How does a binder grip a surface made mostly of loops? This site on a LamG domain-containing protein from a Poribacteria bacterium mixes exposed backbone, small nonpolar patches and charged side chains. Each polar group that is buried gives up water and needs a new partner. Our binder is a nanobody, and every effect on binding described here is a structure model's prediction, presumably sensible but never measured.

Target: MQFAGAKPDCIAVKNHHYSKANVAEFTILAWVKAPSRGMIASWDRSEFFHFGVGDDQLGNNDFAAFDTCCPITDWHGKTKITDDKWHHVVASYNRGKQLIFVDGKLDAEKTVGHKLMGKEIVRYGYIGTGSEAATFGAPTGPTWVFKGIMDEFMLFHRCLTADEVAHLATGPAHPF

Starting nanobody: EVQLVESGGGLVQAGGSLRLSCVASGILVFKDYTAWYRQPPGNERDWVATIEKDELEYADSVKGRFTVSRDNAKNTLYLQMNSLEPEDTATYYCWDYDDDIWGQGTLVTVSS

The predicted pose of the binder on its target:
Amino acid sequence: MQFAGAKPDCIAVKNHHYSKANVAEFTILAWVKAPSRGMIASWDRSEFFHFGVGDDQLGNNDFAAFDTCCPITDWHGKTKITDDKWHHVVASYNRGKQLIFVDGKLDAEKTVGHKLMGKEIVRYGYIGTGSEAATFGAPTGPTWVFKGIMDEFMLFHRCLTADEVAHLATGPAHPF
Amino acid sequence: EVQLVESGGGLVQAGGSLRLSCVASGILVFKDYTAWYRQPPGNERDWVATIEKDELEYADSVKGRFTVSRDNAKNTLYLQMNSLEPEDTATYYCWDYDDDIWGQGTLVTVSS
């Protein structure tokens, strides 16, 4: 999927939102080919999380970012992914243990002191831009807009194993 | 006005012990989820220990050396730090989930 870095290129997520601090584990991933910083997906950094190529909060332009609440914990990987080549990027959360994988390999980890991510507040998500949406389709800021190509975006409601992540990264941009 | 105030920091030799306190004031009462974090000089803030309801959780780097506890009668959160190491040098903060507030921090310096 091609993203030109404009709001019409983002996807509002209708059938998956958060409304309680009860998120125990998940894995979010995509294949990305990006020349610059941009949001892969977000359910609001201040209330749940965002996952992107870079982030504004740490002046990070080049590394996968997985900024989570609560408290807000901004952090990122260590492998440059803004080289306009295909990269498989994964973030996982398991009761406070947070991992970033790049190209099938663990890139960084961060532990936070809570089992359940988030706040007791409603947030809807976006693919290709950031979110502060309390309702489906509310707008976001332009600095969060993804530019480049994204493929095989997936959200799993469990923490994938390192072997599962490595396997997903070994195919072409998608297996089919 | 709601405030968290940490105390008990100071200079200690490696292998020593300190007990940090965090007193909540105003209408704040420690509830289901409170935690200690620390920020080493020039570094990011790191999680140390959590009380969540009846469960205690610790970062791997402090497990077996640090104990978190709460005294509801005094509205105070404690961090008992034993077998201190130079890498424990940091400003220690308490955090309350329900009000989403931090204390001012208390500096702990561990010398060799």
């Amino acid at each position: 999927m091609q993203f030109a870095g404009a709001k019409p290129d983002c996807i509002a997520v209708k059938n998956h939102h958060y409304s309680k601090a009860n998120v125990a584990e998940f894995t979010i991933l995509a294949w990305v080919k990006a020349p610059s910083r941009g949001m892969i997906a977000s359910w609001d950094r201040s209330e749940f999380f965002h996952f992107g190529v870079g982030d504004d909060q740490l002046g990070n332009n080049d590394f996968a970012a997985f900024d989570t609440c609560c408290p807000i914990t901004d952090w990122h990987g260590k492998t440059k992914i803004t080289d306009d080549k295909w990269h498989h990027v994964v973030a996982s959360y398991n009761r406070g243990k947070q991992l970033i994988f790049v190209d099938g390999k663990l890139d960084a980890e961060k532990t936070v002191g809570h089992k359940l991510m988030g706040k007791e507040i409603v947030r809807y998500g976006y693919i290709g831009t950031g979110s502060e949406a309390a309702t489906f389709g509310a707008p976001t800021g332009p600095t969060w807009v993804f530019k480049g190509i994204m493929d095989e975006f997936m959200l799993f409601h469990r923490c994938l194993t390192a072997d599962e992540v490595a396997h997903l990264a070994t195919g072409p941009a998608h297996p089919f | 006005e709601v405030q968290l105030v940490e105390s008990g920091g100071g200079l200690v030799q490696a292998g020593g012990s300190l007990r940090l306190s965090c007193v909540a004031s105003g209408i704040l009462v420690f509830k289901d989820y409170t935690a200690w974090y620390r920020q080493p000089p020039g570094n990011e803030r790191d999680w140390v220990a959590t009380i969540e309801k009846d469960e205690l959780e610790y970062a791997d780097s402090v497990k077996g050396r640090f104990t978190v506890s709460r005294d509801n009668a005094k509205n105070t959160l404690y961090l008992q730090m034993n077998s201190l190491e130079p890498e424990d040098t940091a400003t220690y903060y308490c955090w309350d989930y329900d009000d989403d507030i931090w204390g001012q921090g208390t500096l702990v310096t561990v010398s060799s």

Numbering is sequential along each chain, not by an antibody scheme. Replacements are always in the binder, and each variant is compared with the reference, the best design so far.

## Variant 1

Q: What does Tyr33Thr + Glu55Tyr do, in the CDR1 and CDR2 loops?

A: It ranks worse. In the reference, Tyr33 packs on target His114 and hydrogen-bonds to the backbone there and at Gly113, while Glu55 forms a salt bridge with target Lys115. Threonine is shorter and tyrosine uncharged, so both interactions may suffer, but the variant has no reliable pose to inspect.

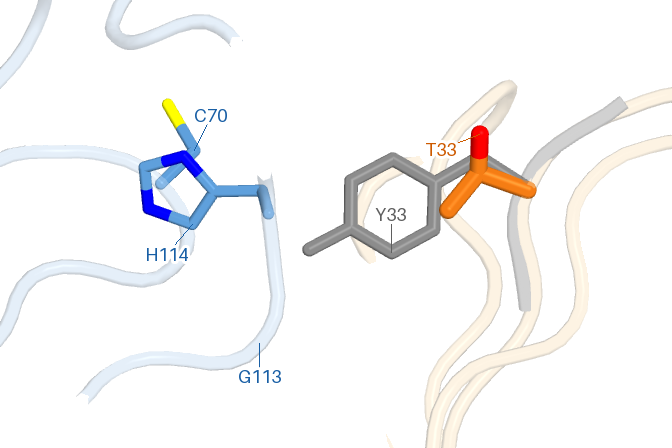
Tyr33Thr on the reference pose near target Cys70, Gly113 and His114, with the old side chain gray, the new one orange and target residues blue. Dashes in these pictures mark polar contacts in a single prediction; the text counts only contacts that most of the models share.

## Variant 2

Q: How does Glu57Gln + Tyr97Thr fare, in CDR2 and CDR3?

A: This is a predicted loss, with uncertain placement. Glu57 only grazes target Lys115, whereas Tyr97 rests on target Cys70 and hydrogen-bonds to the Gly118 backbone. Threonine probably cannot span that distance, though either replacement could be responsible.

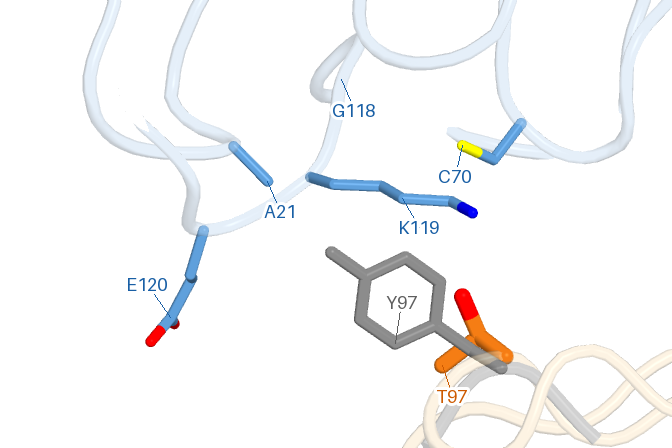
Tyr97Thr on the reference pose near target Cys70, Gly118 and Lys119.

## Variant 3

Q: What about Glu55Pro + Glu57Tyr + Asp100Arg?

A: It ranks far lower and cannot be placed with confidence. The acids near target Lys115 are removed, and CDR3's Asp100, which pairs with target Lys119, turns positive. Lost attraction and new repulsion are plausible causes.

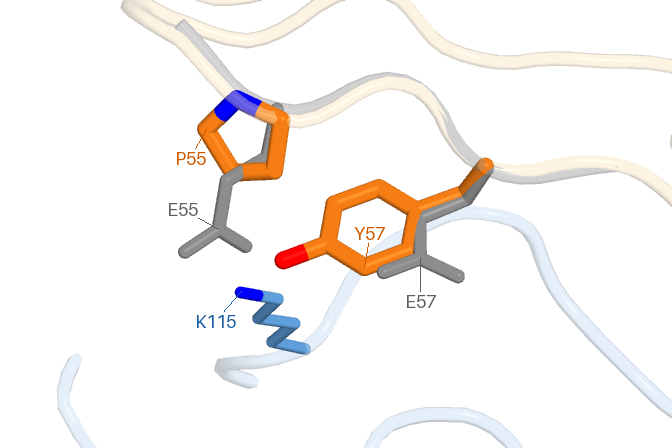
Glu55Pro and Glu57Tyr on the reference pose beside target Lys115.

## Variant 4

Q: What happens with Thr50Gln + Tyr97Asn, in CDR2 and CDR3?

A: The ranking is about unchanged, but the binder sits differently. Thr50 packed on target Gly113 and bonded to its backbone; Gln50 instead lies against target Pro71 and Ile72, bonding to the Ile72 backbone. Position 97 leaves target Cys70 and Gly118 to hydrogen-bond with Lys110. Similar ranks can hide different interfaces. The starting design remains the reference.

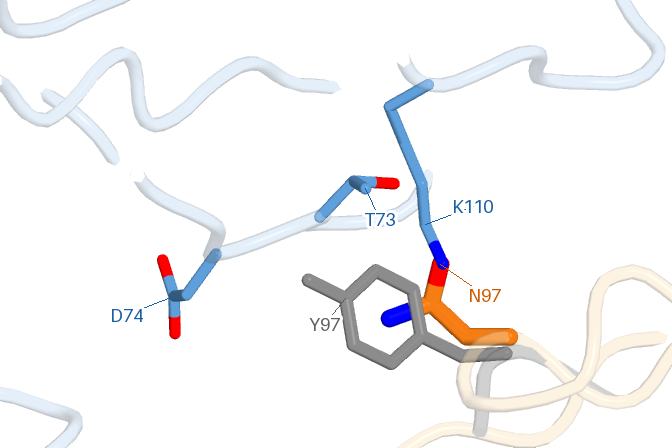
Tyr97Asn near target Thr73, Asp74 and Lys110, with the old binder laid onto the new pose.

## Variant 5

Q: How does Thr50Ile + Tyr97Lys + Asp100Asn compare?

A: It is expected to be a much weaker binder, and no dependable pose emerges. Isoleucine lacks the hydroxyl Thr50 can offer target Gly113, and lysine lacks Tyr97's ring. Together, Lys97 and Asn100 also make CDR3 less negative near target Lys119, which may hurt.

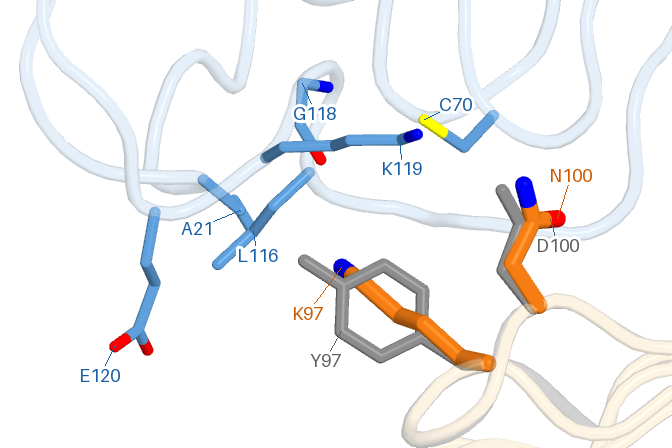
Tyr97Lys and Asp100Asn on the reference pose near target Cys70, Gly118 and Lys119.

## Variant 6

Q: What comes of the nonpolar set Glu52Ile + Tyr97Leu + Asp100Trp?

A: A large predicted loss. CDR2's Glu52 has only a marginal contact with target Lys115, but the other side chains bond to target Gly118 and Lys119. Nonpolar bulk presumably cannot substitute for those polar interactions, although the new contacts are unresolved.

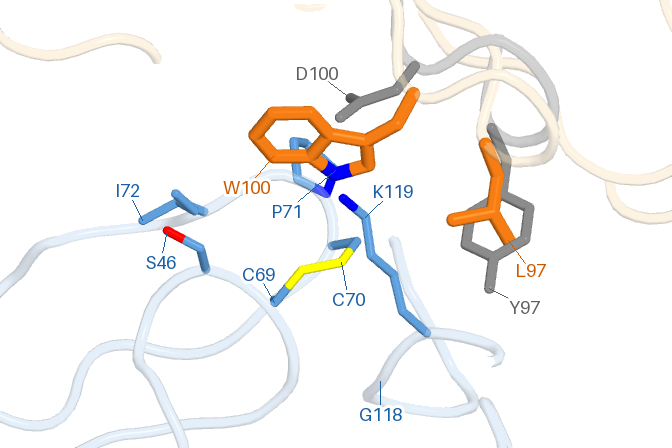
Tyr97Leu and Asp100Trp near target Cys70, Pro71, Gly118 and Lys119.

## Variant 7

Q: And Tyr97Phe + Asp100Gly, both in CDR3?

A: The pair ranks far worse, without a trustworthy pose. Phenylalanine keeps the ring that meets target Cys70 but drops the hydroxyl, the likely partner of the Gly118 backbone. Glycine cannot pair with target Lys119. Keeping the ring alone does not rescue this combination.

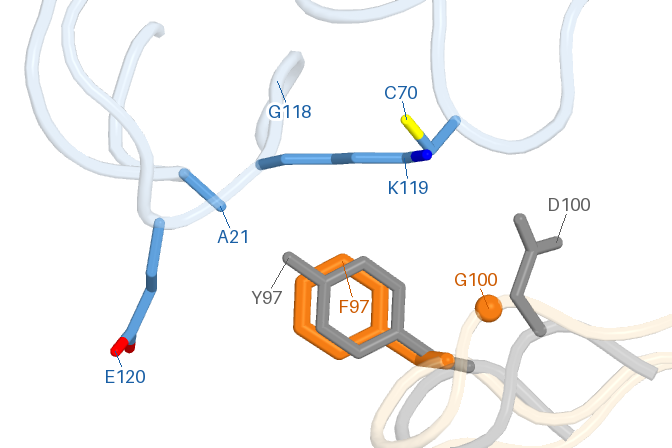
Tyr97Phe and Asp100Gly near target Cys70, Gly118 and Lys119.

## Variant 8

Q: Where does Glu52Asp + Glu57Tyr + Trp95Leu rank?

A: Far lower, with its position in doubt. Both glutamates merely brush target Lys115, while CDR3's Trp95 packs on target Cys70 and Pro71. A broad aromatic face suits a proline ring, so the smaller leucine is a reasonable but unproven suspect.

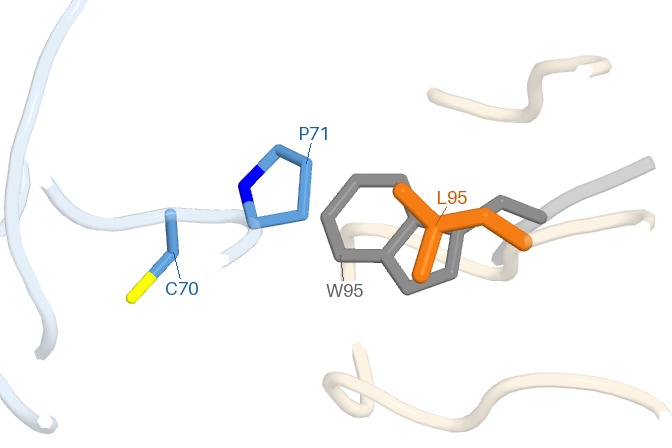
Trp95Leu beside target Cys70 and Pro71.

## Variant 9

Q: What is the effect of Tyr33Asn + Glu55Ser?

A: It is predicted to be very harmful. Asparagine can hydrogen-bond but may fall short of target Gly113 and His114, and serine has no charge for Lys115. The model settles on no firm pose, so these remain inferences.

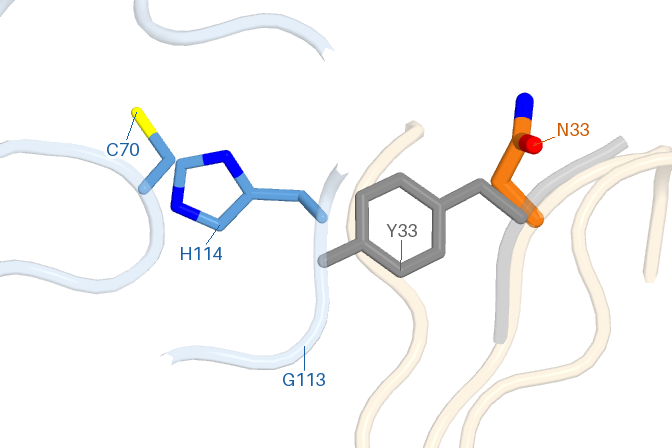
Tyr33Asn on the reference pose near target Cys70, Gly113 and His114.

## Variant 10

Q: How does Tyr33Gln + Glu52Lys + Glu57Pro turn out?

A: It ranks much worse, and its docking is uncertain. Glutamine gives up the ring that lay on target His114. Lys52 brings like charge toward target Lys115, and proline may distort CDR2. Any of these could contribute.

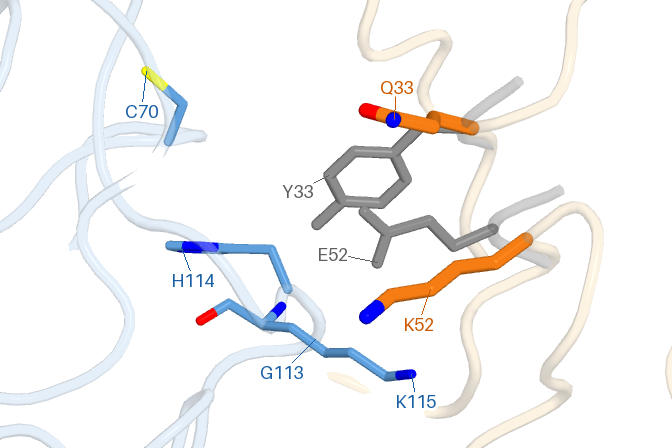
Tyr33Gln and Glu52Lys on the reference pose near target Gly113, His114 and Lys115.

## Variant 11

Q: What does Tyr33Asn + Glu55Arg give?

A: A large predicted loss, with no convincing pose. Arginine could repel target Lys115, which Glu55 attracted. Yet variant 9 also ranks far lower with Asn33 and a neutral residue at 55, so repulsion need not be the explanation.

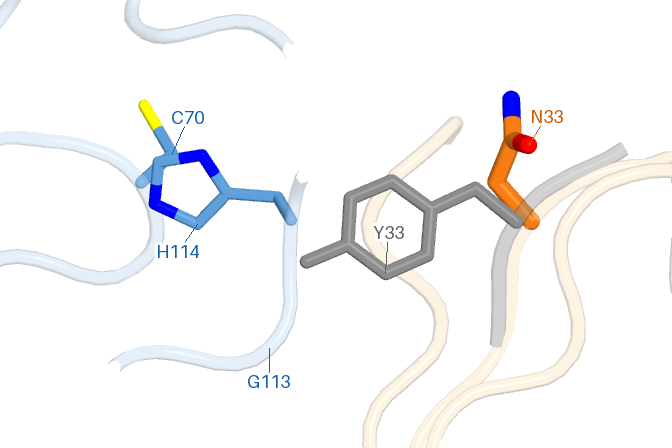
Tyr33Asn on the reference pose beside target Cys70, Gly113 and His114.

## Variant 12

Q: What follows from exchanging acids in Asp54Glu + Glu57Asp + Asp99Glu?

A: A predicted gain, and this becomes the reference. Where Glu57 skimmed target Lys115, Asp57 packs against it and forms a salt bridge. Positions 54 and 99 make no lasting target contact before or after. The new bridge may help, but it is not tested alone. In this reference, Tyr33 bonds to the target Cys70 backbone, and Thr50 only grazes Gly113.

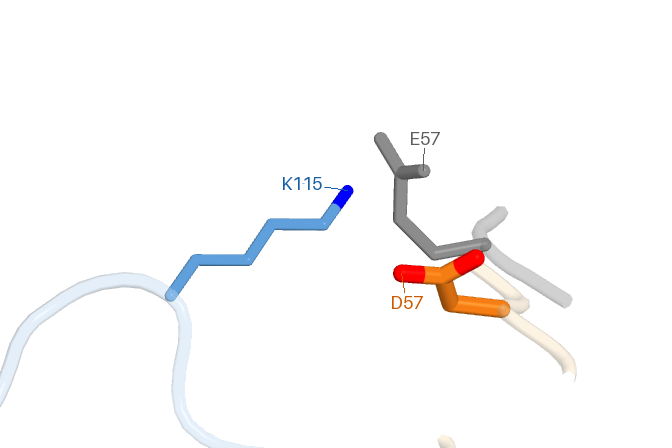
Glu57Asp beside target Lys115.

## Variant 13

Q: How does Thr34Asn + Asp57Glu + Asp100Asn fare against this reference?

A: It ranks far lower. Glu57 keeps the packing and salt bridge with target Lys115, so that contact does not require aspartate. Asn100 loses the bridge to target Lys119 and just brushes it and Pro71, making the missing charge a likely cause. CDR1's position 34 has no steady target contact either way, but could affect folding.

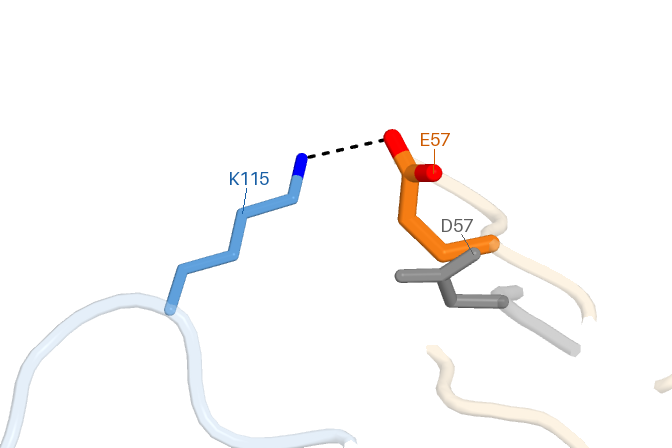
Asp57Glu beside target Lys115.

## Variant 14

Q: What happens with Tyr33Leu + Thr50Ser + Glu55Tyr?

A: Predicted binding is much weaker, and the pose is unreliable. Leucine cannot supply Tyr33's hydrogen bond to the target Cys70 backbone, nor tyrosine Glu55's bridge to Lys115. Serine trims a side chain with little hold on target Gly113. Their separate effects are unknown.

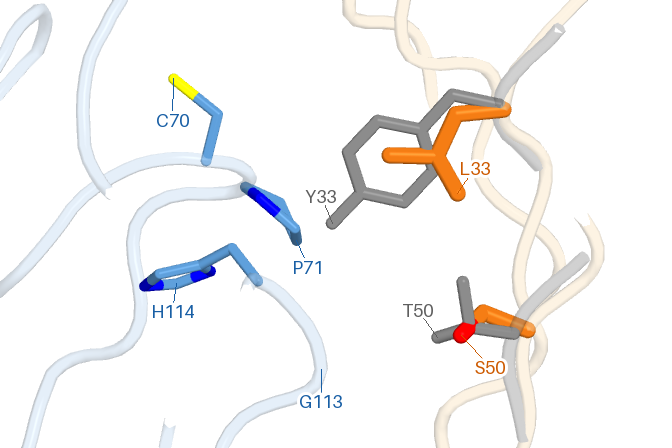
Tyr33Leu and Thr50Ser on the reference pose near target Cys70, Gly113 and His114.

## Variant 15

Q: What does Tyr33Arg + Asp57Gly do?

A: It ranks far higher and becomes the reference. Tyr33 bonded to the target Cys70 backbone; Arg33 bonds there and to the Leu116 backbone, and packs on His114. Arginine's long reach and branched, hydrogen-donating tip plausibly suit backbone carbonyls. Asp100 also gains packing on target Lys119.

Meanwhile, Gly57 gives up its contact with target Lys115, and Glu55's bridge disappears too, so those bridges seem dispensable here. Arg33 is the tempting explanation, but the gain belongs to the pair.

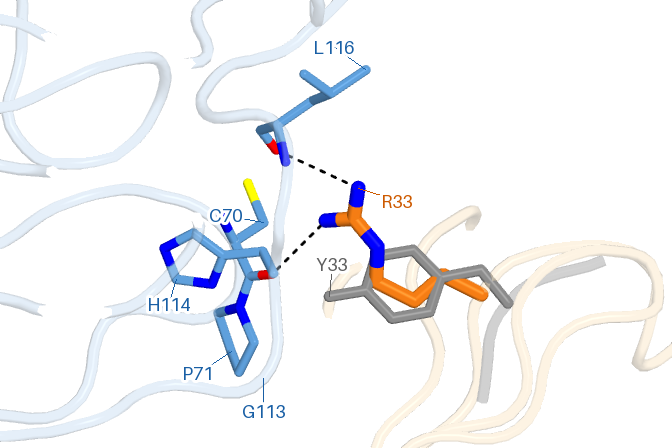
Tyr33Arg near target Cys70, His114 and Leu116.

## Variant 16

Q: How does Arg33Gly + Tyr97Gln + Asp100Tyr compare?

A: It is predicted to be strongly harmful. Gly33 loses Arg33's hold on target Cys70, His114 and Leu116. Gln97 leaves target Cys70 and Gly118 to pack and bond with His114. Tyr100 packs on target Cys70 and Lys119 but forms no salt bridge. Binder Arg45 also loses its backbone bond to target Lys110. Glu55 regains its bridge to target Lys115, apparently too little to compensate.

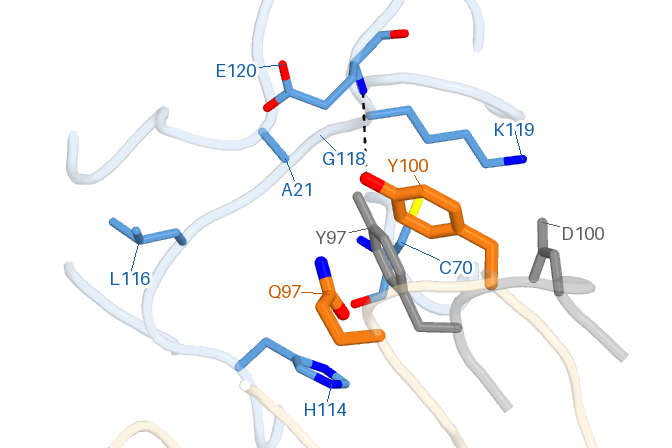
Tyr97Gln and Asp100Tyr near target Cys70, His114, Gly118 and Lys119.

## Variant 17

Q: What is the result of Arg33Asp + Thr50Ile + Trp95Phe?

A: It ranks far worse, with no credible placement. Aspartate is short and cannot donate hydrogen bonds to the target Cys70 and Leu116 backbone. Phenylalanine offers target Cys70 and Pro71 less surface than Trp95, and isoleucine adds bulk near Gly113. Each may play a part.

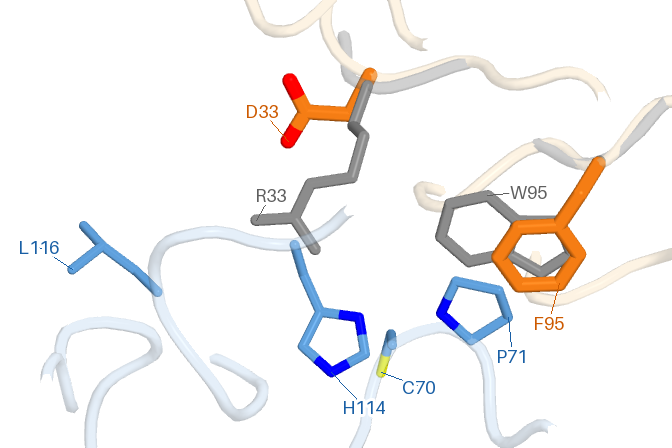
Arg33Asp and Trp95Phe on the reference pose near target Cys70, Pro71, His114 and Leu116.

## What this target wants

Variant 15 is the best design, ranking far above the start with a confidently predicted interface. Relative to the start, it carries Tyr33Arg + Asp54Glu + Glu57Gly + Asp99Glu.

Final nanobody: EVQLVESGGGLVQAGGSLRLSCVASGILVFKDRTAWYRQPPGNERDWVATIEKEELGYADSVKGRFTVSRDNAKNTLYLQMNSLEPEDTATYYCWDYDEDIWGQGTLVTVSS

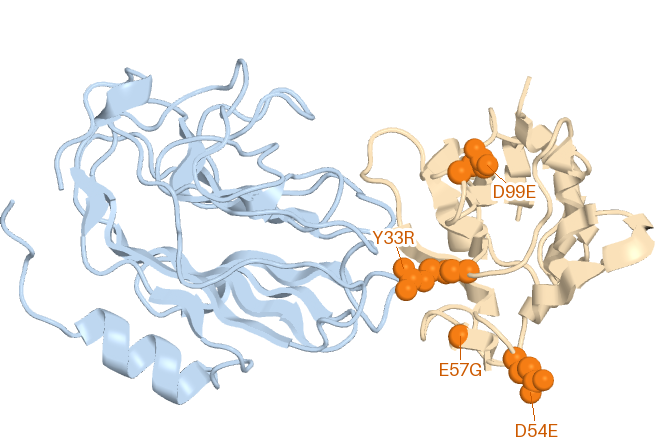
The final complex, with the target pale blue, the binder pale orange and side chains that differ from the start as orange spheres.

The predictions favor a long hydrogen-bond donor at binder position 33, with arginine reaching the target Cys70 and Leu116 backbone. They favor aromatic cover for the target's Cys70 and Pro71 patch, supplied by Trp95, Tyr97 and framework Tyr37 and Trp102. The tyrosines also bond to target backbone, Tyr37 at Gly113 and Tyr97 at Gly118. An acid at 100 pairs with target Lys119.

Other framework residues, never varied here, complete the modelled interface. Trp47 lies along target Thr111 to Gly113. Glu44 and Asp46 form salt bridges with target Lys110, which also bonds to Arg45's backbone, and Glu44 packs on target Leu58 and Trp75.

Bridges to target Lys115 appear optional. The predictions disfavor combinations that shorten residue 33, shrink Trp95 or remove the charge at 100, and replacing Tyr97 at best breaks even, in a different pose. Because every variant changes several residues, these preferences are inferred from groups of replacements.